# Exploring a nanobody's interface with a Flavobacterium lipocalin

The surface this nanobody covers on its target, a lipocalin family protein from Flavobacterium, combines strands with neighboring loops. It offers aromatic and aliphatic side chains, acidic groups and exposed backbone.

The target sequence: MKKIIVLILFVSLGCSDSEDNSNGLMMNKIVGDWKLVGYYDDEEDPETGLNYHTVENGFETTFRQNKTFETTFIPSGTYSGKFNIANDSILTFNYATTPSGISNPERFKILILNDNVLEYVAPGAIFGPQLRLEKINNP

The starting nanobody: QVQLVESGGGLVQAGGSLRLSCAASGFTFINNDVAWYRQAPGKEREWVAAIYSGVGVIKYADSVKGRFTISRDNAKNTVYLQMNSLKPEDTAVYYCYVHYGGNYWGQGTQVTVSA

In silico complex, binder last:
Amino acid sequence: MKKIIVLILFVSLGCSDSEDNSNGLMMNKIVGDWKLVGYYDDEEDPETGLNYHTVENGFETTFRQNKTFETTFIPSGTYSGKFNIANDSILTFNYATTPSGISNPERFKILILNDNVLEYVAPGAIFGPQLRLEKINNP
Amino acid sequence: QVQLVESGGGLVQAGGSLRLSCAASGFTFINNDVAWYRQAPGKEREWVAAIYSGVGVIKYADSVKGRFTISRDNAKNTVYLQMNSLKPEDTAVYYCYVHYGGNYWGQGTQVTVSA
Repeated sequence: MKKIIVLILFVSLGCSDSEDNSNGLMMNKIVGDWKLVGYYDDEEDPETGLNYHTVENGFETTFRQNKTFETTFIPSGTYSGKFNIANDSILTFNYATTPSGISNPERFKILILNDNVLEYVAPGAIFGPQLRLEKINNP
Repeated sequence: QVQLVESGGGLVQAGGSLRLSCAASGFTFINNDVAWYRQAPGKEREWVAAIYSGVGVIKYADSVKGRFTISRDNAKNTVYLQMNSLKPEDTAVYYCYVHYGGNYWGQGTQVTVSA
């Protein structure tokens, strides 16, 4: 399925009946179990000099082939629903039960997605970290 | 409709303390990332402190570390900024900020620290 380049940004057209090759490739890469391992922000770590910060007890997200997801926050609980990736870059979470205080749907811009790494950020936000997740069970 | 209302600003002598509050309506702070910003006259708005709820961390700008504390009371749907050991350079309008499907700011509260 080829991405509909401007559909996500400018219009909510009806559905596309086809999955393009880049969406299929991203589905193959994102399916699996992922753990938040760190984040980037505007603050430099004084010990490393980098704007990257490690996380010891990061949340875990599972993406499934049937386009469902489950995220388990430590310690706060588990949330699930459906996800979509559009235009090779927009990751959307549609929660089955909206977590309190979270916008539903919740959208992120994917910056990196390969076999081992998923990085994304809230698009258009003035504030907020870029998250780095790593695959737990690399096939 | 999302609204954020800051309060608790005022005039204080250097070395003093203030506690700012940000009360929300139209959404809840639980699970949200939330930040305090400030803007001094003639300067750009600058970040002060944040709760990164999804990451589970609290962050501070270097200029306020050890002096300011951000906290959240979910039962009252309110975020606080406790400011201790205030300096004249802390004089600014203080704003709370969230991203909740869009960017939302409060109207600000003035903090003035006299020498």

All structures and outcomes here are computational predictions, untested by experiment. Residues are numbered sequentially along each chain, without an antibody numbering scheme. Each variant is built on the current lead, the best design so far, and compared with it.

## 1. V34F/G54V

The binder's V34, in CDR1, grazes target F127, while G54, in CDR2, lies at the edge of target L36, F59 and F73. Would V34F/G54V be preferred over the starting design?

No, it is predicted to bind far worse, with no reliable pose. Either larger side chain might cause crowding, but their effects cannot be separated.

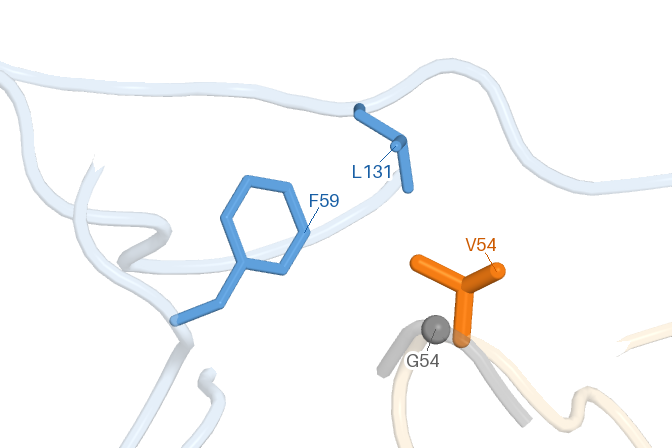
G54V near target F59 and L131, with the old side chain gray, the new one orange and target residues blue. In every panel, a dashed line is a polar contact in that particular model; the text goes by what most predictions agree on, which may be fewer bonds.

## 2. N31K

In CDR1, N31 hydrogen-bonds to the backbone of target S100 and rests against I102. With N31K, would the complex be more or less stable?

Much less stable, by prediction, and no convincing arrangement emerges. Lysine is probably too long to reproduce asparagine's close backbone contact.

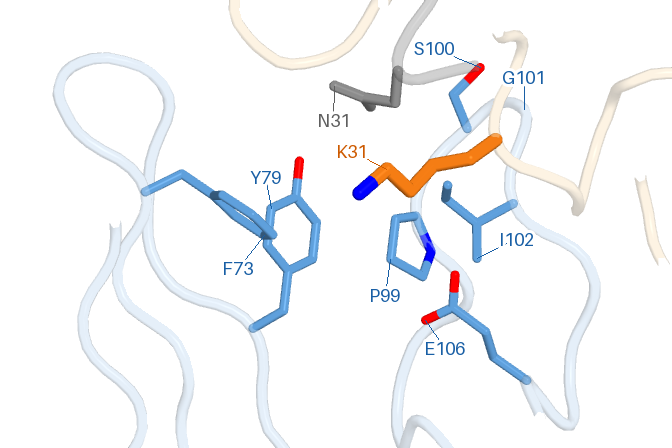
N31K overlaid on the lead's pose, near target S100, G101 and I102.

## 3. N32F/Y97S

CDR1's N32 hydrogen-bonds to the backbone of target G101. CDR3's Y97 bonds to the backbone of target I126 and packs against I126 and F127. Does N32F/Y97S disrupt association?

Yes, severely in the model, which finds no dependable docking. Phenylalanine lacks asparagine's polar group and serine lacks tyrosine's ring, so either change could be responsible.

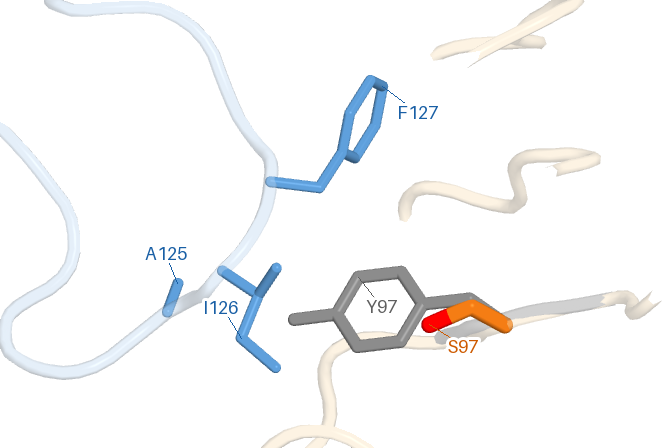
Y97S overlaid on the lead's pose, beside target A125, I126 and F127.

## 4. N103K

The binder's N103, in CDR3, hydrogen-bonds to the backbone of target G124 and touches I126. If N103K were built, would it beat the current lead?

Probably not; it is predicted to fall far short, and its placement is uncertain. A long, charged side chain seems ill-suited to this uncharged loop, where a compact amide can meet the backbone.

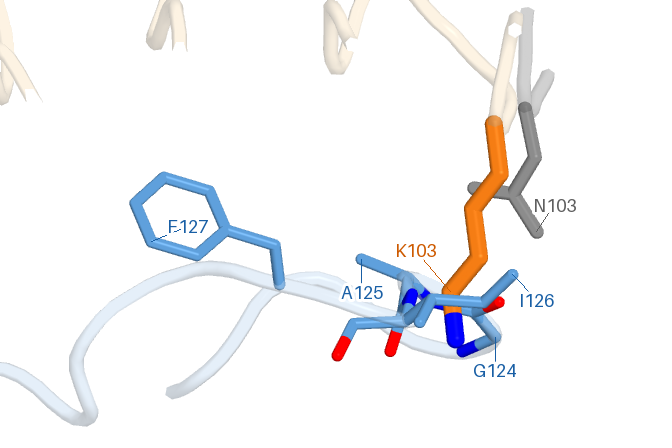
N103K overlaid on the lead's pose, beside target G124 through F127.

## 5. G101Y

The binder's own G101, in CDR3, only brushes target S103. How would a binder carrying G101Y fare?

Likely far worse, with no settled pose in the prediction. So slight a contact does not explain this, though the loop may need glycine's flexibility or lack room for a ring.

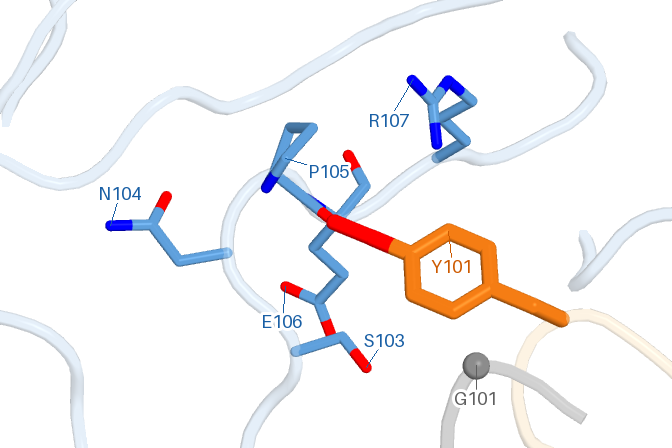
G101Y near target S103, N104, P105, E106 and R107.

## 6. K59A

CDR2's K59 forms a salt bridge with target D41. Would K59A be preferred for engaging the target?

No, the current lead is predicted to bind far better, and the variant cannot be placed with confidence. Alanine has neither the reach nor the charge to pair with D41, suggesting that this bridge helps anchor the binder.

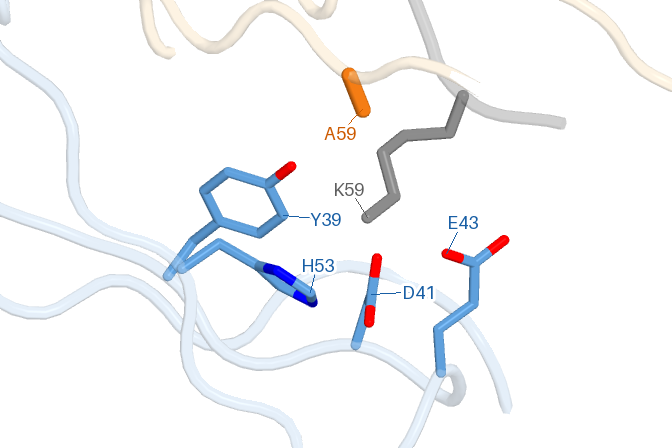
K59A beside target Y39, D41, E43 and H53.

## 7. V57W/K59W

In CDR2, V57 lies against target Y39, close to K59's salt bridge with target D41. Would V57W/K59W make the complex more or less stable?

The computed complex is far less stable and has no well-defined geometry. Losing the positive charge may be enough, given K59A, so this says little about tryptophan at 57 alone.

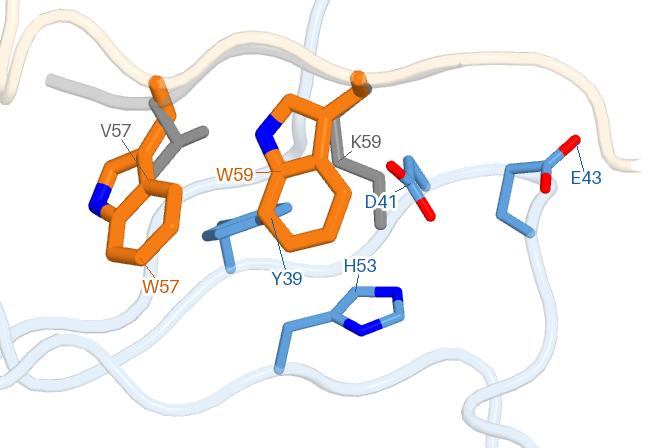
V57W/K59W overlaid on the lead's pose, near target Y39, D41 and E43.

## 8. G54Y

The binder's G54 makes only glancing contact with target L36, F59 and F73. Does G54Y disrupt association?

No, it is predicted to promote it. Tyrosine packs against target I102, F108 and L131 and hydrogen-bonds to E106, while binder V55 gains contact with the target's V55. The ring appears to fill available space and bring its hydroxyl to an acidic partner. G54Y joins the current lead.

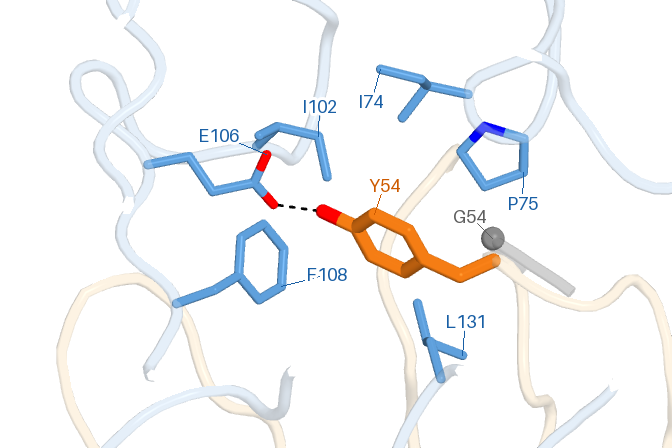
G54Y among target I102, E106, F108 and L131.

## 9. N103G

Binder N103 still hydrogen-bonds to the backbone of target G124. Would N103G, once built, outdo the current lead?

Probably not; its predicted binding is weaker. Glycine keeps no consistent target contact. Binder A50 also loses its packing with target F127, and Y97 its bond to the I126 backbone, although H99 gains contact with target A122. Asparagine may therefore help position its neighbors along this loop, so it stays.

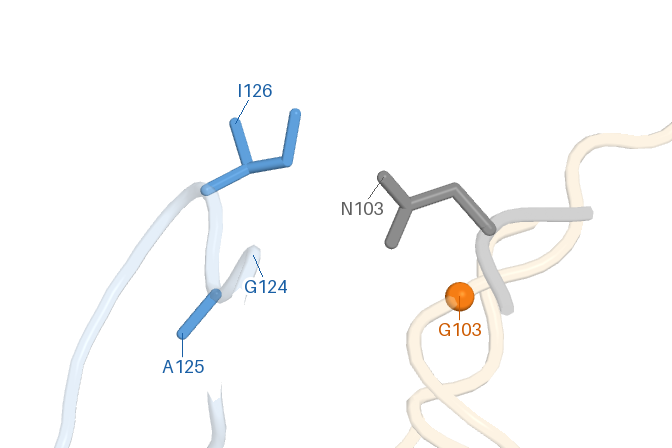
N103G beside target G124, A125 and I126.

## 10. T28S/K59N

CDR1's T28 hydrogen-bonds to the backbone of target G101, and K59 now forms salt bridges with target D41 and E43. How would T28S/K59N compare with the current lead?

It is expected to bind far worse, with no trustworthy pose. Serine retains a hydroxyl, whereas asparagine gives up lysine's charge. That makes K59N the likelier cause, consistent with K59A, though it is not tested alone.

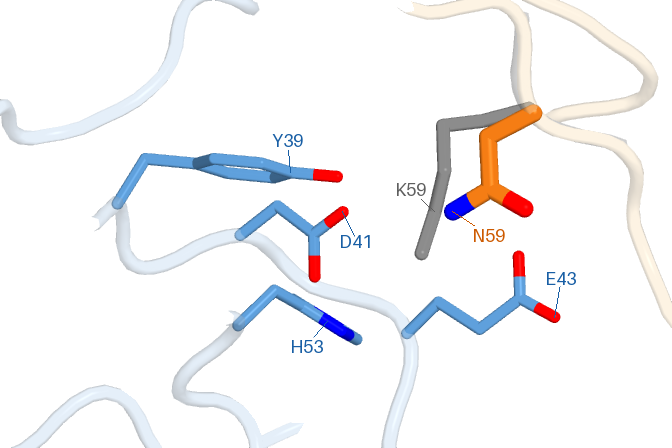
K59N near target Y39, D41, E43 and H53.

## 11. H99Y

In CDR3, H99 rests on target A125. Would H99Y be preferred over the current lead?

Yes, it is predicted to bind better. Tyrosine packs against target A122, P123 and A125 and hydrogen-bonds to the P123 backbone. Its longer reach seems to suit a stretch where small residues leave the main chain accessible. H99Y is carried forward.

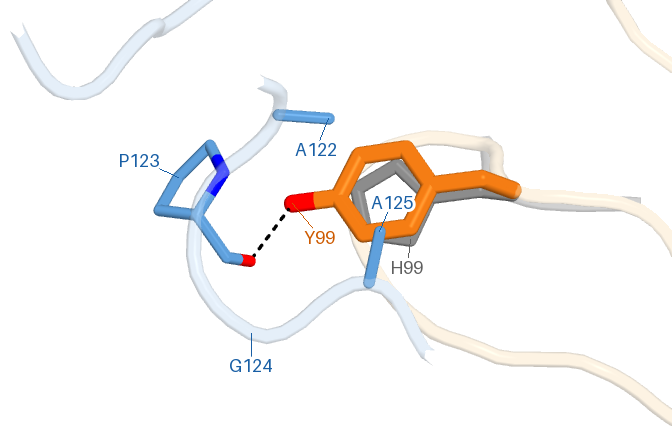
H99Y alongside target A122, P123, G124 and A125.

## 12. Y54F

Binder Y54 now contacts target F73, I102, F108 and L131 and hydrogen-bonds to E106. Would Y54F leave the complex more or less stable?

Far less stable, according to the model. Phenylalanine packs against target F59, F73 and I102, but the E106 bond and the F108 and L131 contacts disappear. A new hydrogen bond from binder N31 to target Y79 does not compensate. Only a hydroxyl has been removed, suggesting that this site favors a polar tip. The lead keeps Y54.

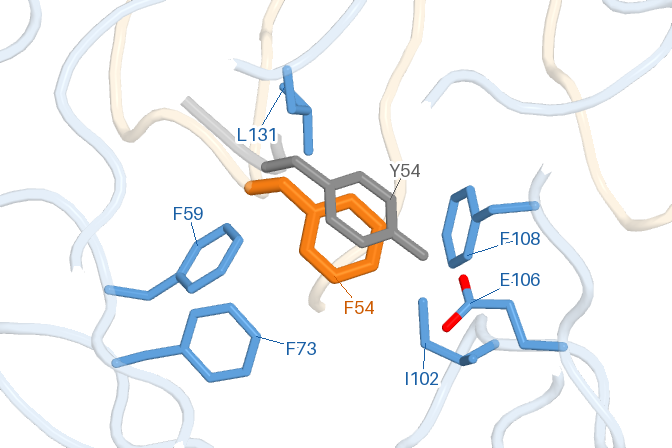
Y54F among target F59, F73, I102, E106, F108 and L131.

## 13. Y100H

CDR3's Y100 lies against target G101, I102 and S103. Does Y100H disrupt association?

No, predicted association improves. Histidine keeps the packing with I102 and S103 and adds a hydrogen bond to the target's G101 backbone. The smaller ring probably places a nitrogen where tyrosine has no polar group to offer. Y100H enters the current lead.

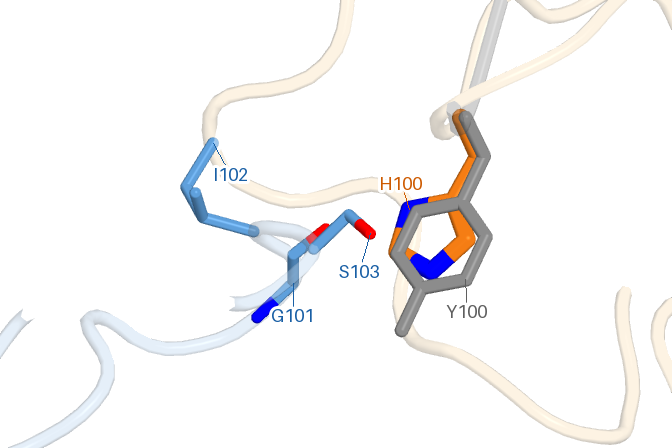
Y100H beside target G101, I102 and S103.

## 14. Y54R/I58T

Binder Y54 contacts target F59, F73, F108 and L131 and hydrogen-bonds to E106, while I58, also in CDR2, has no lasting target contact. If built, would Y54R/I58T beat the current lead?

Most likely, yes; predicted binding improves. Yet arginine packs only against target F73, and threonine makes no persistent contact, so the contacts do not explain the gain. Arginine shares tyrosine's long reach and polar end, and might suit the nearby acidic E106, but no salt bridge appears. Neither substitution can take sole credit, and both are kept.

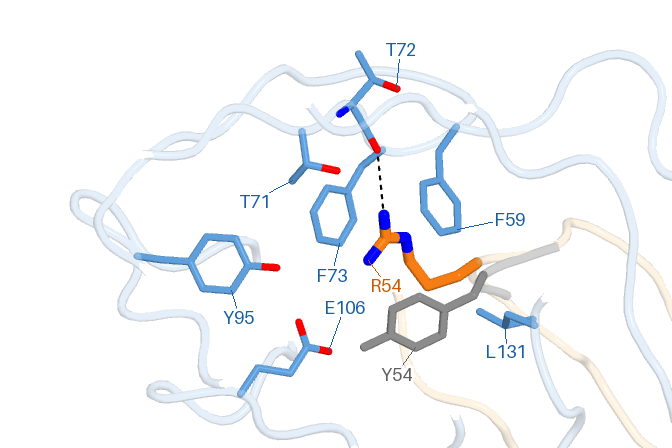
Y54R near target F59, F73, Y95, E106 and L131.

## 15. T28Q

Binder T28 now hydrogen-bonds to target S100 and the backbone of G101. How would the nanobody fare with T28Q?

Likely on par with the current lead in predicted binding. Glutamine only skims S100 and G101, while binder Y99 gains packing with target P123. Threonine's hydrogen bonds seem dispensable, or their loss is offset. The lead retains T28.

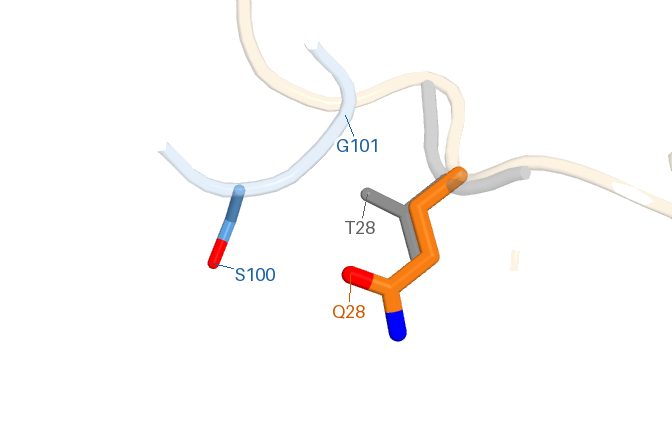
T28Q beside target S100 and G101.

## What this target wants from a binder

The best design carries G54R/I58T/H99Y/Y100H. It is predicted to bind far better than the starting nanobody, with a confidently modelled interface.

Its sequence: QVQLVESGGGLVQAGGSLRLSCAASGFTFINNDVAWYRQAPGKEREWVAAIYSRVGVTKYADSVKGRFTISRDNAKNTVYLQMNSLKPEDTAVYYCYVYHGGNYWGQGTQVTVSA

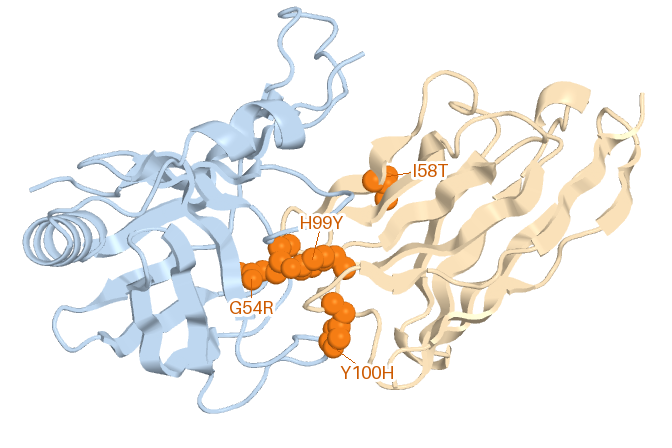
The final complex, with the target pale blue, the binder pale orange and side chains that differ from the start as orange spheres.

The predictions favor hydrophobic cover for target I126 and F127, supplied by binder A35, Y37, W47, A50, Y97 and W105. They also favor polar groups that reach loop backbone. Binder N31, N32 and H100 do this at target S100 and G101, while Y97, Y99 and N103 do it between target P123 and F127.

At target D41 and E43, positive charge is preferred. Binder K59 pairs with both, and every variant replacing it is predicted to bind far worse. Binder K65 also pairs with E43, while Y52 hydrogen-bonds to D41 and joins V55 and V57 against target Y39.

At binder position 54, the models favor a long side chain with a polar end: tyrosine, or arginine accompanied by T58. Position 28 accepts threonine or glutamine. The predictions argue against phenylalanine at 54, lysine at 31 or 103, glycine at 103, and tyrosine in place of the binder's G101.